# Substitutions in an antibody Fv against a colicin-like immunity protein

The target was the self-protective colicin-like immunity protein from Actinomycetes: MVLAEMLRPPLDEFLTGELDDSVCAQLLTAIEQLQTGRRYFTYNAFNVLLDAELDTATVEDEFDVDRQTTVALNEFRTLLRFLKGS

The starting Fv, numbered sequentially along each chain (H: heavy, L: light, target residues unprefixed), was: VH: QVQLQQSGPRLVRPSQTLSLTCAISGDSDLSVRIYWSWIRQSPSRGLEWLGRTYLEGNRSDDYAVSVKSRITVNPDTSRNQFTLQLNSVTPEDTALYYCARVRREPFSRKRAFDYWGQGTLVTVSS VL: QSALTQPASVSGSPGQSITISCTGTSSTIGGQKAISWYQQHPDKAPKVLLYEVSKRPSGVSSRFSGSKSGNTASLTISGLQAEDQADYHCSSFPRDKPYVFGGGTKLTVL

All structures and outcomes came from computation, and none was measured in an experiment.

## Trial 1: H:R111Y

H:R111Y, in CDR-H3, ranked lower than the starting design, which remained the baseline. The arginine had formed a salt bridge with E62 and a hydrogen bond to its backbone. The tyrosine could not be placed reliably, but the loss of positive charge was a plausible cause.

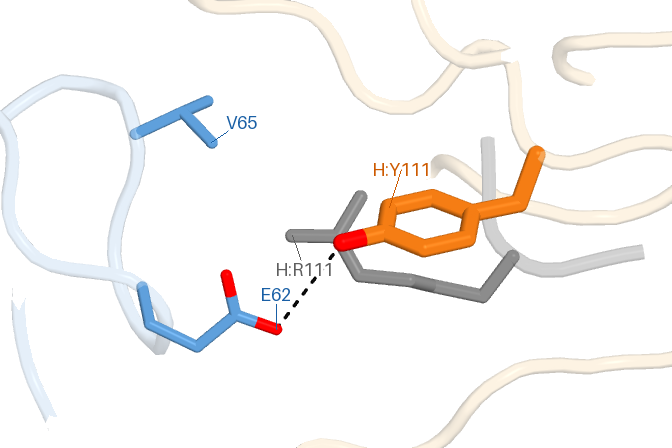
H:R111Y near E62 and V65, with the old side chain gray, the new one orange and target residues blue. Dashes in these pictures mark polar contacts in a single prediction; some don't hold up in repeat predictions, and the text doesn't count them.

## Trial 2: H:Y35F

H:Y35F, in CDR-H1, was predicted to improve binding and became the baseline. Removing the hydroxyl cost a hydrogen bond to E62, and the ring settled against T42. With several arginines available to pair with E62, the hydroxyl may have been dispensable and a nonpolar ring easier to bury.

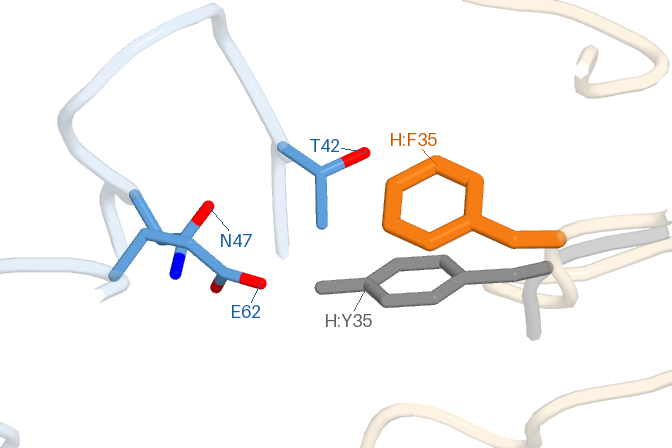
H:Y35F with target residues T42, N47 and E62.

## Trial 3: H:R33Q

The nearby substitution H:R33Q was computed to be favorable and was carried forward. The arginine had lain against Y40 and T42 and bonded to the Y40 backbone, but its charge sat close to R39. Glutamine kept the packing and hydrogen-bonded to T42, probably relieving the repulsion while preserving a polar contact.

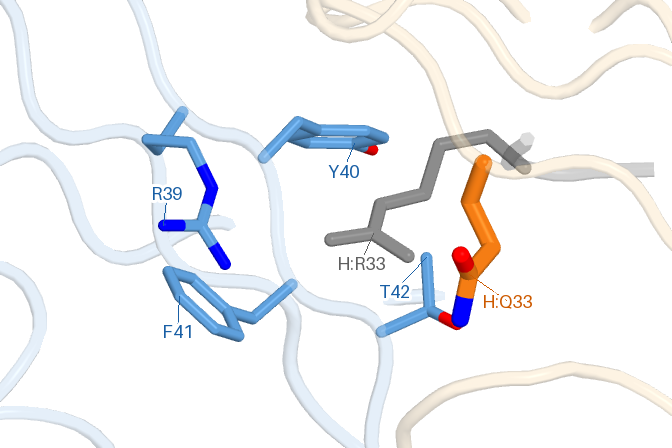
H:R33Q beside R39, Y40, F41 and T42.

## Trial 4: H:R111Y

Repeated on the new baseline, H:R111Y reduced predicted binding and was dropped. Tyrosine only grazed E62, replacing neither the salt bridge nor the backbone hydrogen bond, and H:R109 lost its hold on V65 and D66. New contacts from CDR-H1 and CDR-H2 apparently did not compensate.

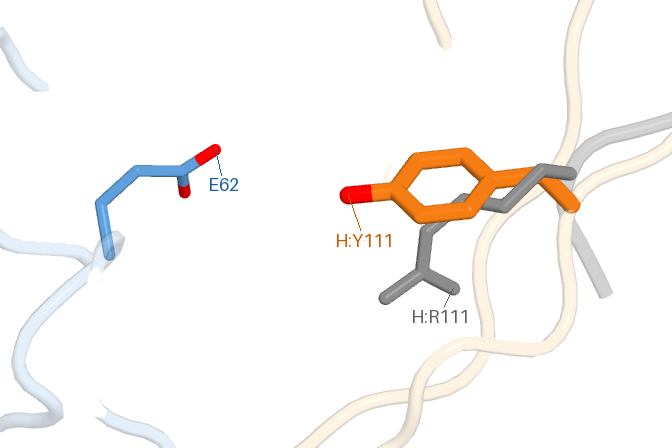
H:R111Y beside E62, with the old binder laid onto the new pose.

## Trial 5: H:P106L

H:P106L, in CDR-H3, was expected to hurt binding, so proline stayed. Leucine retained the contacts with Y40 and L49 and also reached E60, while neighboring H:F107 lost L49. Although other contacts formed too, the larger residue may have disturbed a loop shape that proline's rigid ring had supported.

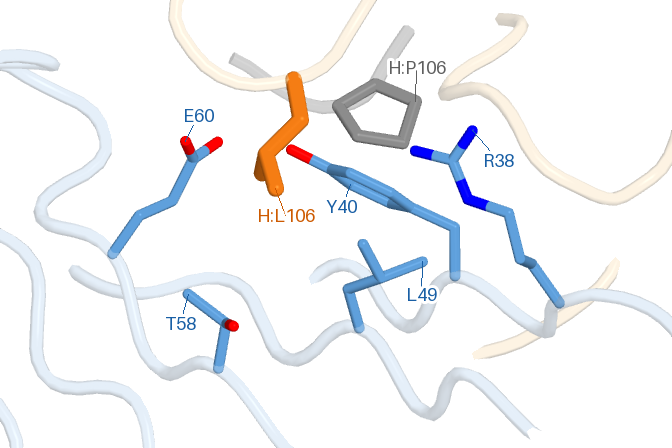
H:P106L among R38, Y40, L49, T58 and E60.

## Trial 6: H:E105N

With H:E105N, in the same loop, the design ranked far lower and was set aside. The glutamate had made only glancing contact with Y40, and the position of the asparagine was uncertain. The contacts did not explain so large an effect.

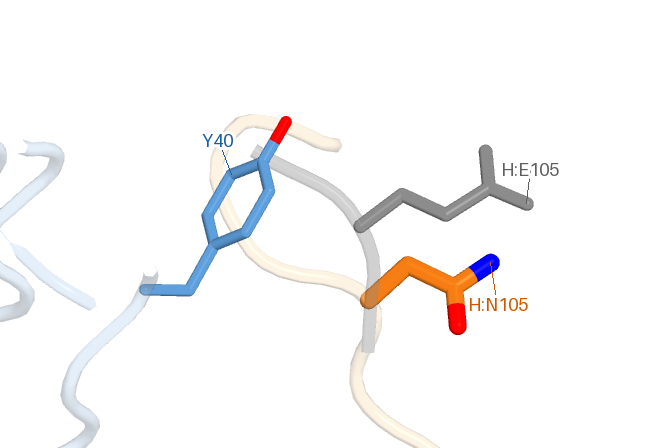
H:E105N next to Y40.

## Trial 7: H:S31Y and L:R95H

Together, H:S31Y in CDR-H1 and L:R95H in CDR-L3 were predicted to impair binding, and neither was kept. The serine had brushed R38 and Y40, whereas tyrosine rested on G37. Histidine preserved the arginine's contact with F63 but lacked its salt bridge to D61. That loss may have mattered, though the two effects could not be separated.

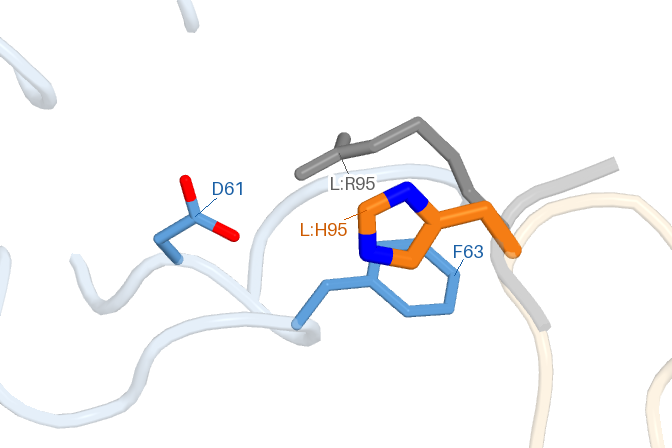
L:R95H with D61 and F63.

## Trial 8: H:R59M and L:R95S

The pair H:R59M and L:R95S was computed to be unfavorable, leaving the baseline in place. In CDR-H2, H:R59 had contacted Y43 and N44, bonded to the Y43 backbone and paired with E62; methionine offered only packing against T42 and N44. Serine kept F63 but lost D61, and a salt bridge between H:E56 and R39 also disappeared. Poorer charge pairing was a likely cause, attributable to neither substitution alone.

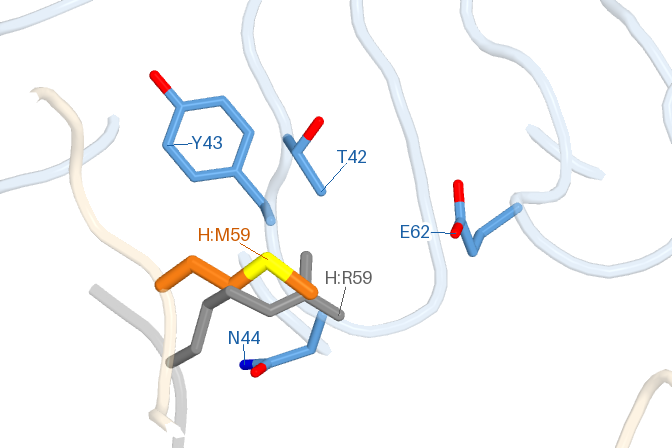
H:R59M among T42, Y43, N44 and E62.

## Trial 9: H:P106L and H:R109S

Predicted binding was reduced when H:P106L was combined with H:R109S, and both were discarded. Leucine held L49 but not Y40. Serine scarcely reached V65, against which the arginine had rested, and could not replace its salt bridge to D66, although L:K33 gained one. Since H:P106L had already ranked lower alone, the effect of H:R109S remained unclear.

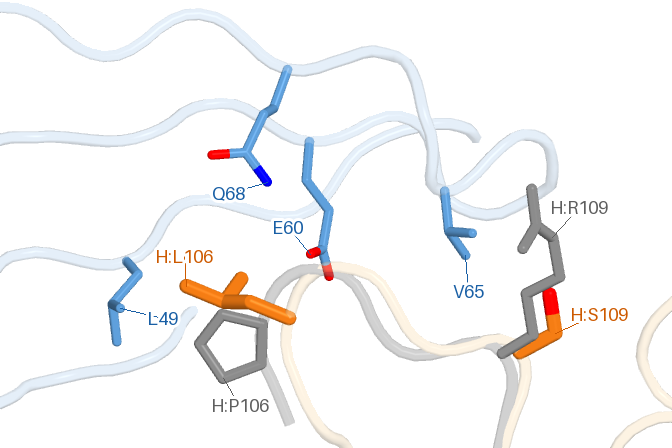
H:P106L and H:R109S with L49, E60, V65 and Q68, the old binder laid onto the new pose.

## Trial 10: H:F107L

H:F107L, also in CDR-H3, ranked lower and was not retained. The backbone hydrogen bond to E60 survived, but leucine leaned on E60 where phenylalanine had spanned L49, T58 and Q68. The broad, flat ring seemed better suited to covering these strand residues.

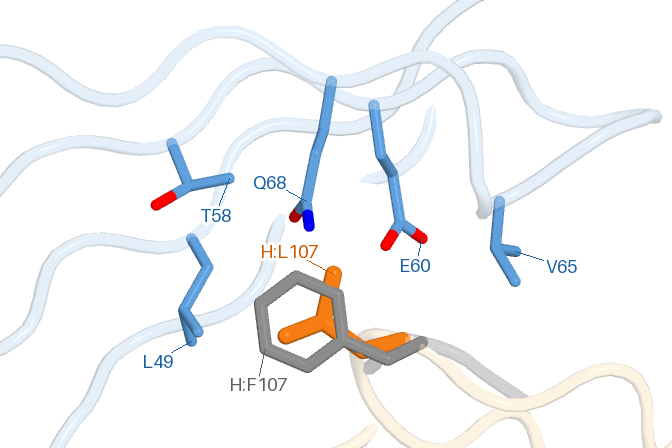
H:F107L with L49, T58, E60, V65 and Q68.

## Trial 11: H:Y54L and H:R104K

H:Y54L in CDR-H2 and H:R104K in CDR-H3 jointly improved predicted binding, and both entered the baseline. Neither residue at H:54 made a steady target contact in this comparison. Lysine kept the salt bridge to E62, lay against Y40 and hydrogen-bonded to T42 and N47. Meanwhile H:R109 shifted from D66 to E62 and F63, and H:R111 lost its bond to the E62 backbone. Lysine's compact charged tip may have fitted better, but neither substitution was tested alone.

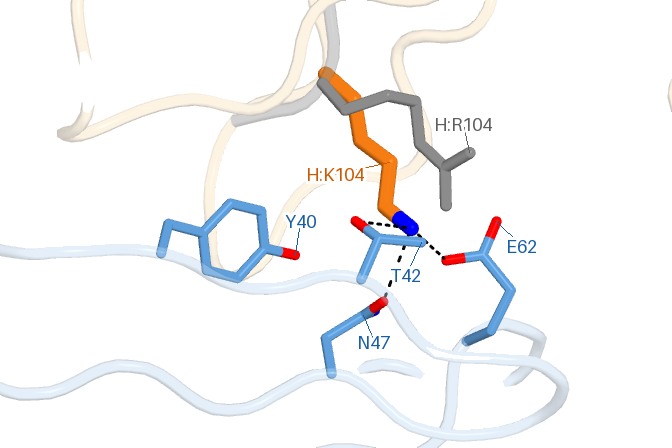
H:R104K among Y40, T42, N47 and E62.

## Trial 12: L:R95K

L:R95K left predicted binding essentially unchanged, and arginine was retained. In this baseline the arginine rested on F63 without a salt bridge to D61. Lysine, likewise long and positively charged, made the same contact.

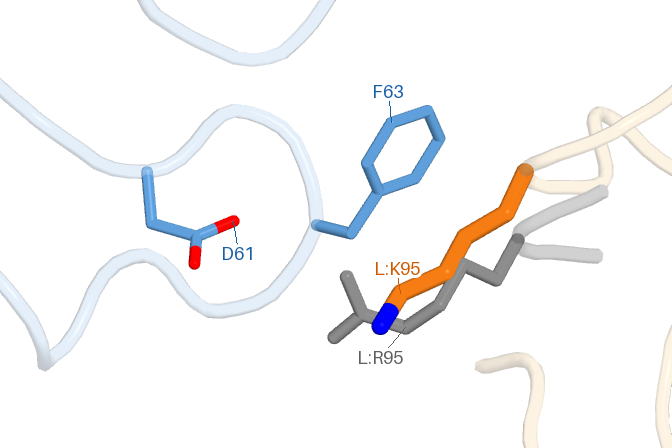
L:R95K beside D61 and F63.

## Trial 13: H:N58G

H:N58G, in CDR-H2, was expected to help binding and was adopted. Asparagine had only skimmed Y43, and glycine lay lightly against Q26, F41, T42 and Y43. The clearer changes were around it: H:G57 gained a backbone-to-backbone hydrogen bond with T42, H:R52 paired with E62, and H:F35 met E62, while H:R59 gave up contacts with T42 and Y43. Glycine's small size and conformational freedom probably let the loop align with the target strand.

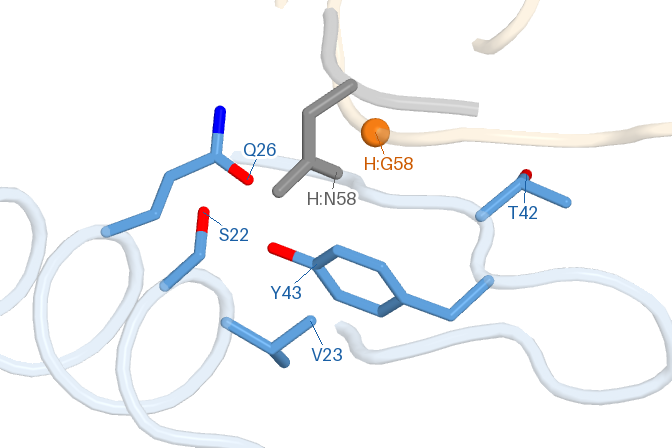
H:N58G with S22, V23, Q26, T42 and Y43.

## Trial 14: H:L30A

The CDR-H1 substitution H:L30A ranked level with the baseline and was not carried forward. Like leucine, alanine touched R39 and formed a main-chain hydrogen bond with the Y40 backbone. The outer part of the leucine side chain apparently contributed little.

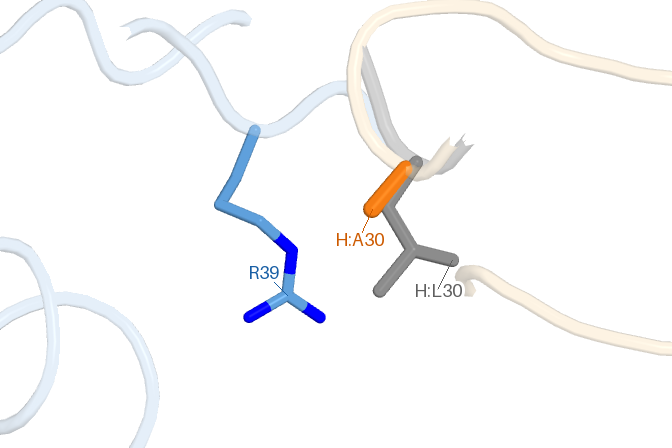
H:L30A next to R39.

## Trial 15: H:P106G and H:F107T

Combining H:P106G with H:F107T was predicted to impair binding severely, and the baseline stood. Glycine exchanged proline's packing against R38, Y40 and L49 for a backbone hydrogen bond to Y40. Threonine lost the contacts with L49, T58 and Q68 and the bond to E60, merely brushing Y40, E60 and V65. The pair presumably stripped the loop of both nonpolar surface and rigidity.

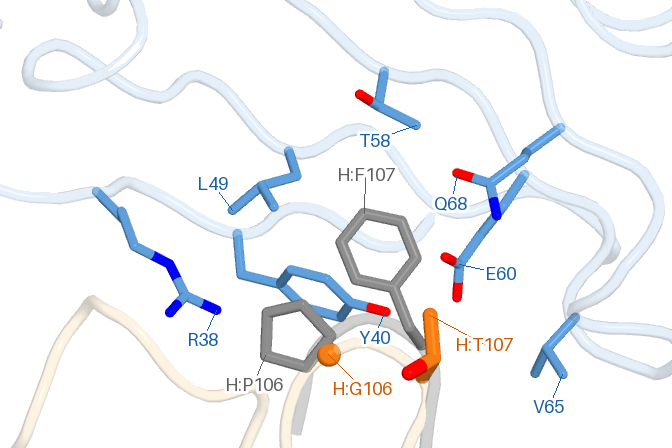
H:P106G and H:F107T with R38, Y40, L49, T58, E60, V65 and Q68.

## Trial 16: H:Q33H and L:F93K

H:Q33H with L:F93K was computed to be strongly unfavorable, and neither was adopted. Histidine extended glutamine's contacts to F41 and N47. In CDR-L3, however, phenylalanine had lain against E62 and F63, and lysine hardly reached F63. The salt bridges from H:R52 to E62 and H:R59 to E18 also vanished. Loss of aromatic packing was a plausible cause, though the histidine could not be excluded.

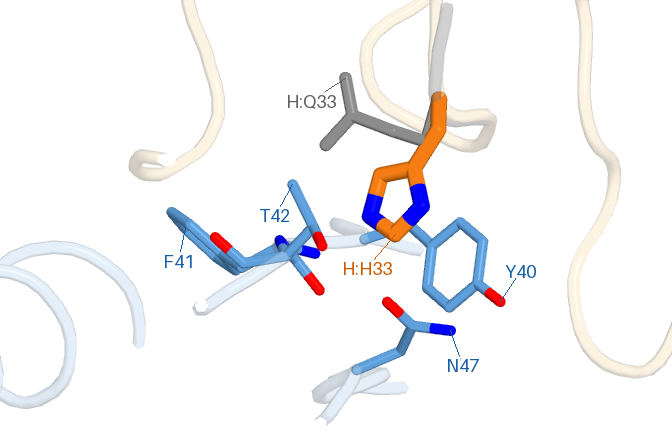
H:Q33H among Y40, F41, T42 and N47.

## Trial 17: H:P106R

Predicted binding was greatly reduced by H:P106R, so proline again stayed. Arginine kept the contact with L49, lost the packing against R38 and Y40, and brought its positive charge close to R38. Repulsion, added to the loss of proline's constraint, could explain why the penalty was larger than that seen earlier with leucine.

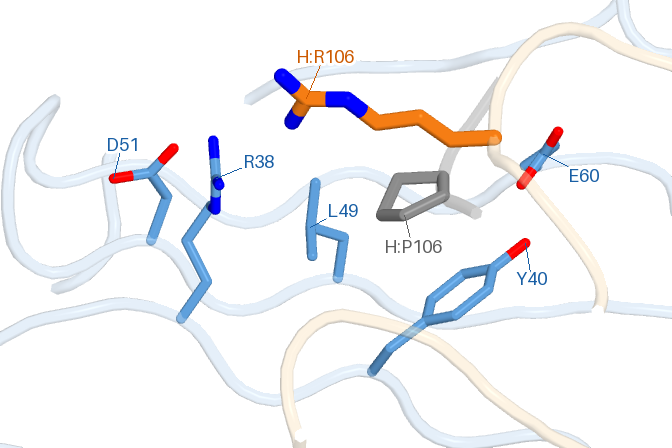
H:P106R with R38, Y40, L49, D51 and E60.

## Trial 18: H:L30I

H:L30I was computed to be about neutral, and leucine remained. Isoleucine preserved the R39 contact and the backbone hydrogen bond with Y40, although H:S31 lost its contact with R38. As with alanine, the exact side chain seemed to matter little while the backbone pairing held.

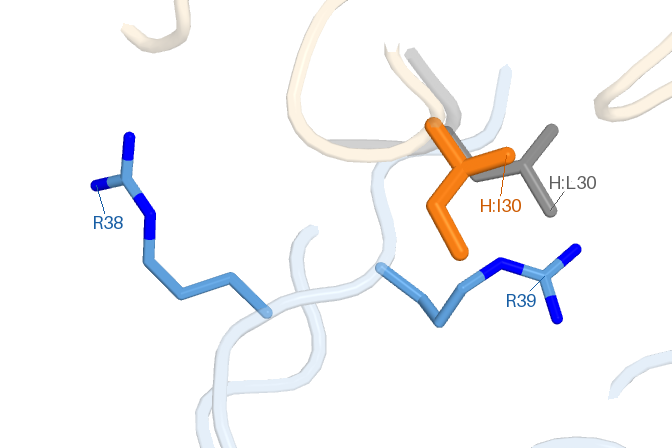
H:L30I beside R38 and R39.

## The design carrying H:R33Q, H:Y35F, H:Y54L, H:N58G and H:R104K

The best design overall was the baseline established in trial 13: VH: QVQLQQSGPRLVRPSQTLSLTCAISGDSDLSVQIFWSWIRQSPSRGLEWLGRTLLEGGRSDDYAVSVKSRITVNPDTSRNQFTLQLNSVTPEDTALYYCARVRKEPFSRKRAFDYWGQGTLVTVSS VL: QSALTQPASVSGSPGQSITISCTGTSSTIGGQKAISWYQQHPDKAPKVLLYEVSKRPSGVSSRFSGSKSGNTASLTISGLQAEDQADYHCSSFPRDKPYVFGGGTKLTVL

It ranked far higher than the start, and its interface was predicted with confidence.

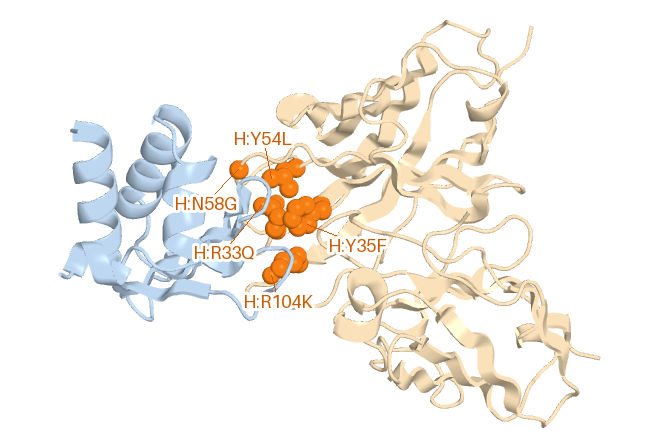
The whole final complex, with the target pale blue, the binder pale orange and side chains that differ from the start as orange spheres.

## What the predictions favored

Along the target strand from R38 to Y43, the predictions favored backbone pairing and mostly uncharged side chains. H:L30 paired with Y40, H:G57 with T42, and H:R59 with T42 and N44, its side chain reaching E18 and D20. Glutamine was preferred to arginine at H:33, phenylalanine to tyrosine at H:35, and glycine to asparagine at H:58, whereas H:30 tolerated alanine and isoleucine.

The acidic stretch from E60 to D66 favored positive partners. In the final model H:R52 and H:R111 paired with E62, H:K104 with E60, L:R95 with D61, and H:R109 and L:K33 with D66. The evidence was most direct for H:R111; H:K104 ranked higher only as tested, together with H:L54.

Rings supplied much of the packing: proline at H:106 against R38, Y40 and L49, phenylalanine at H:107 across L49, T58 and Q68, and, on less direct evidence, phenylalanine at L:93 against F63. The predictions disfavored placing positive charge beside R38 or R39, replacing H:P106, shrinking H:F107 and exchanging H:R111 for tyrosine. They also favored keeping H:E105, a residue that mattered far more than its faint contact with the target suggested.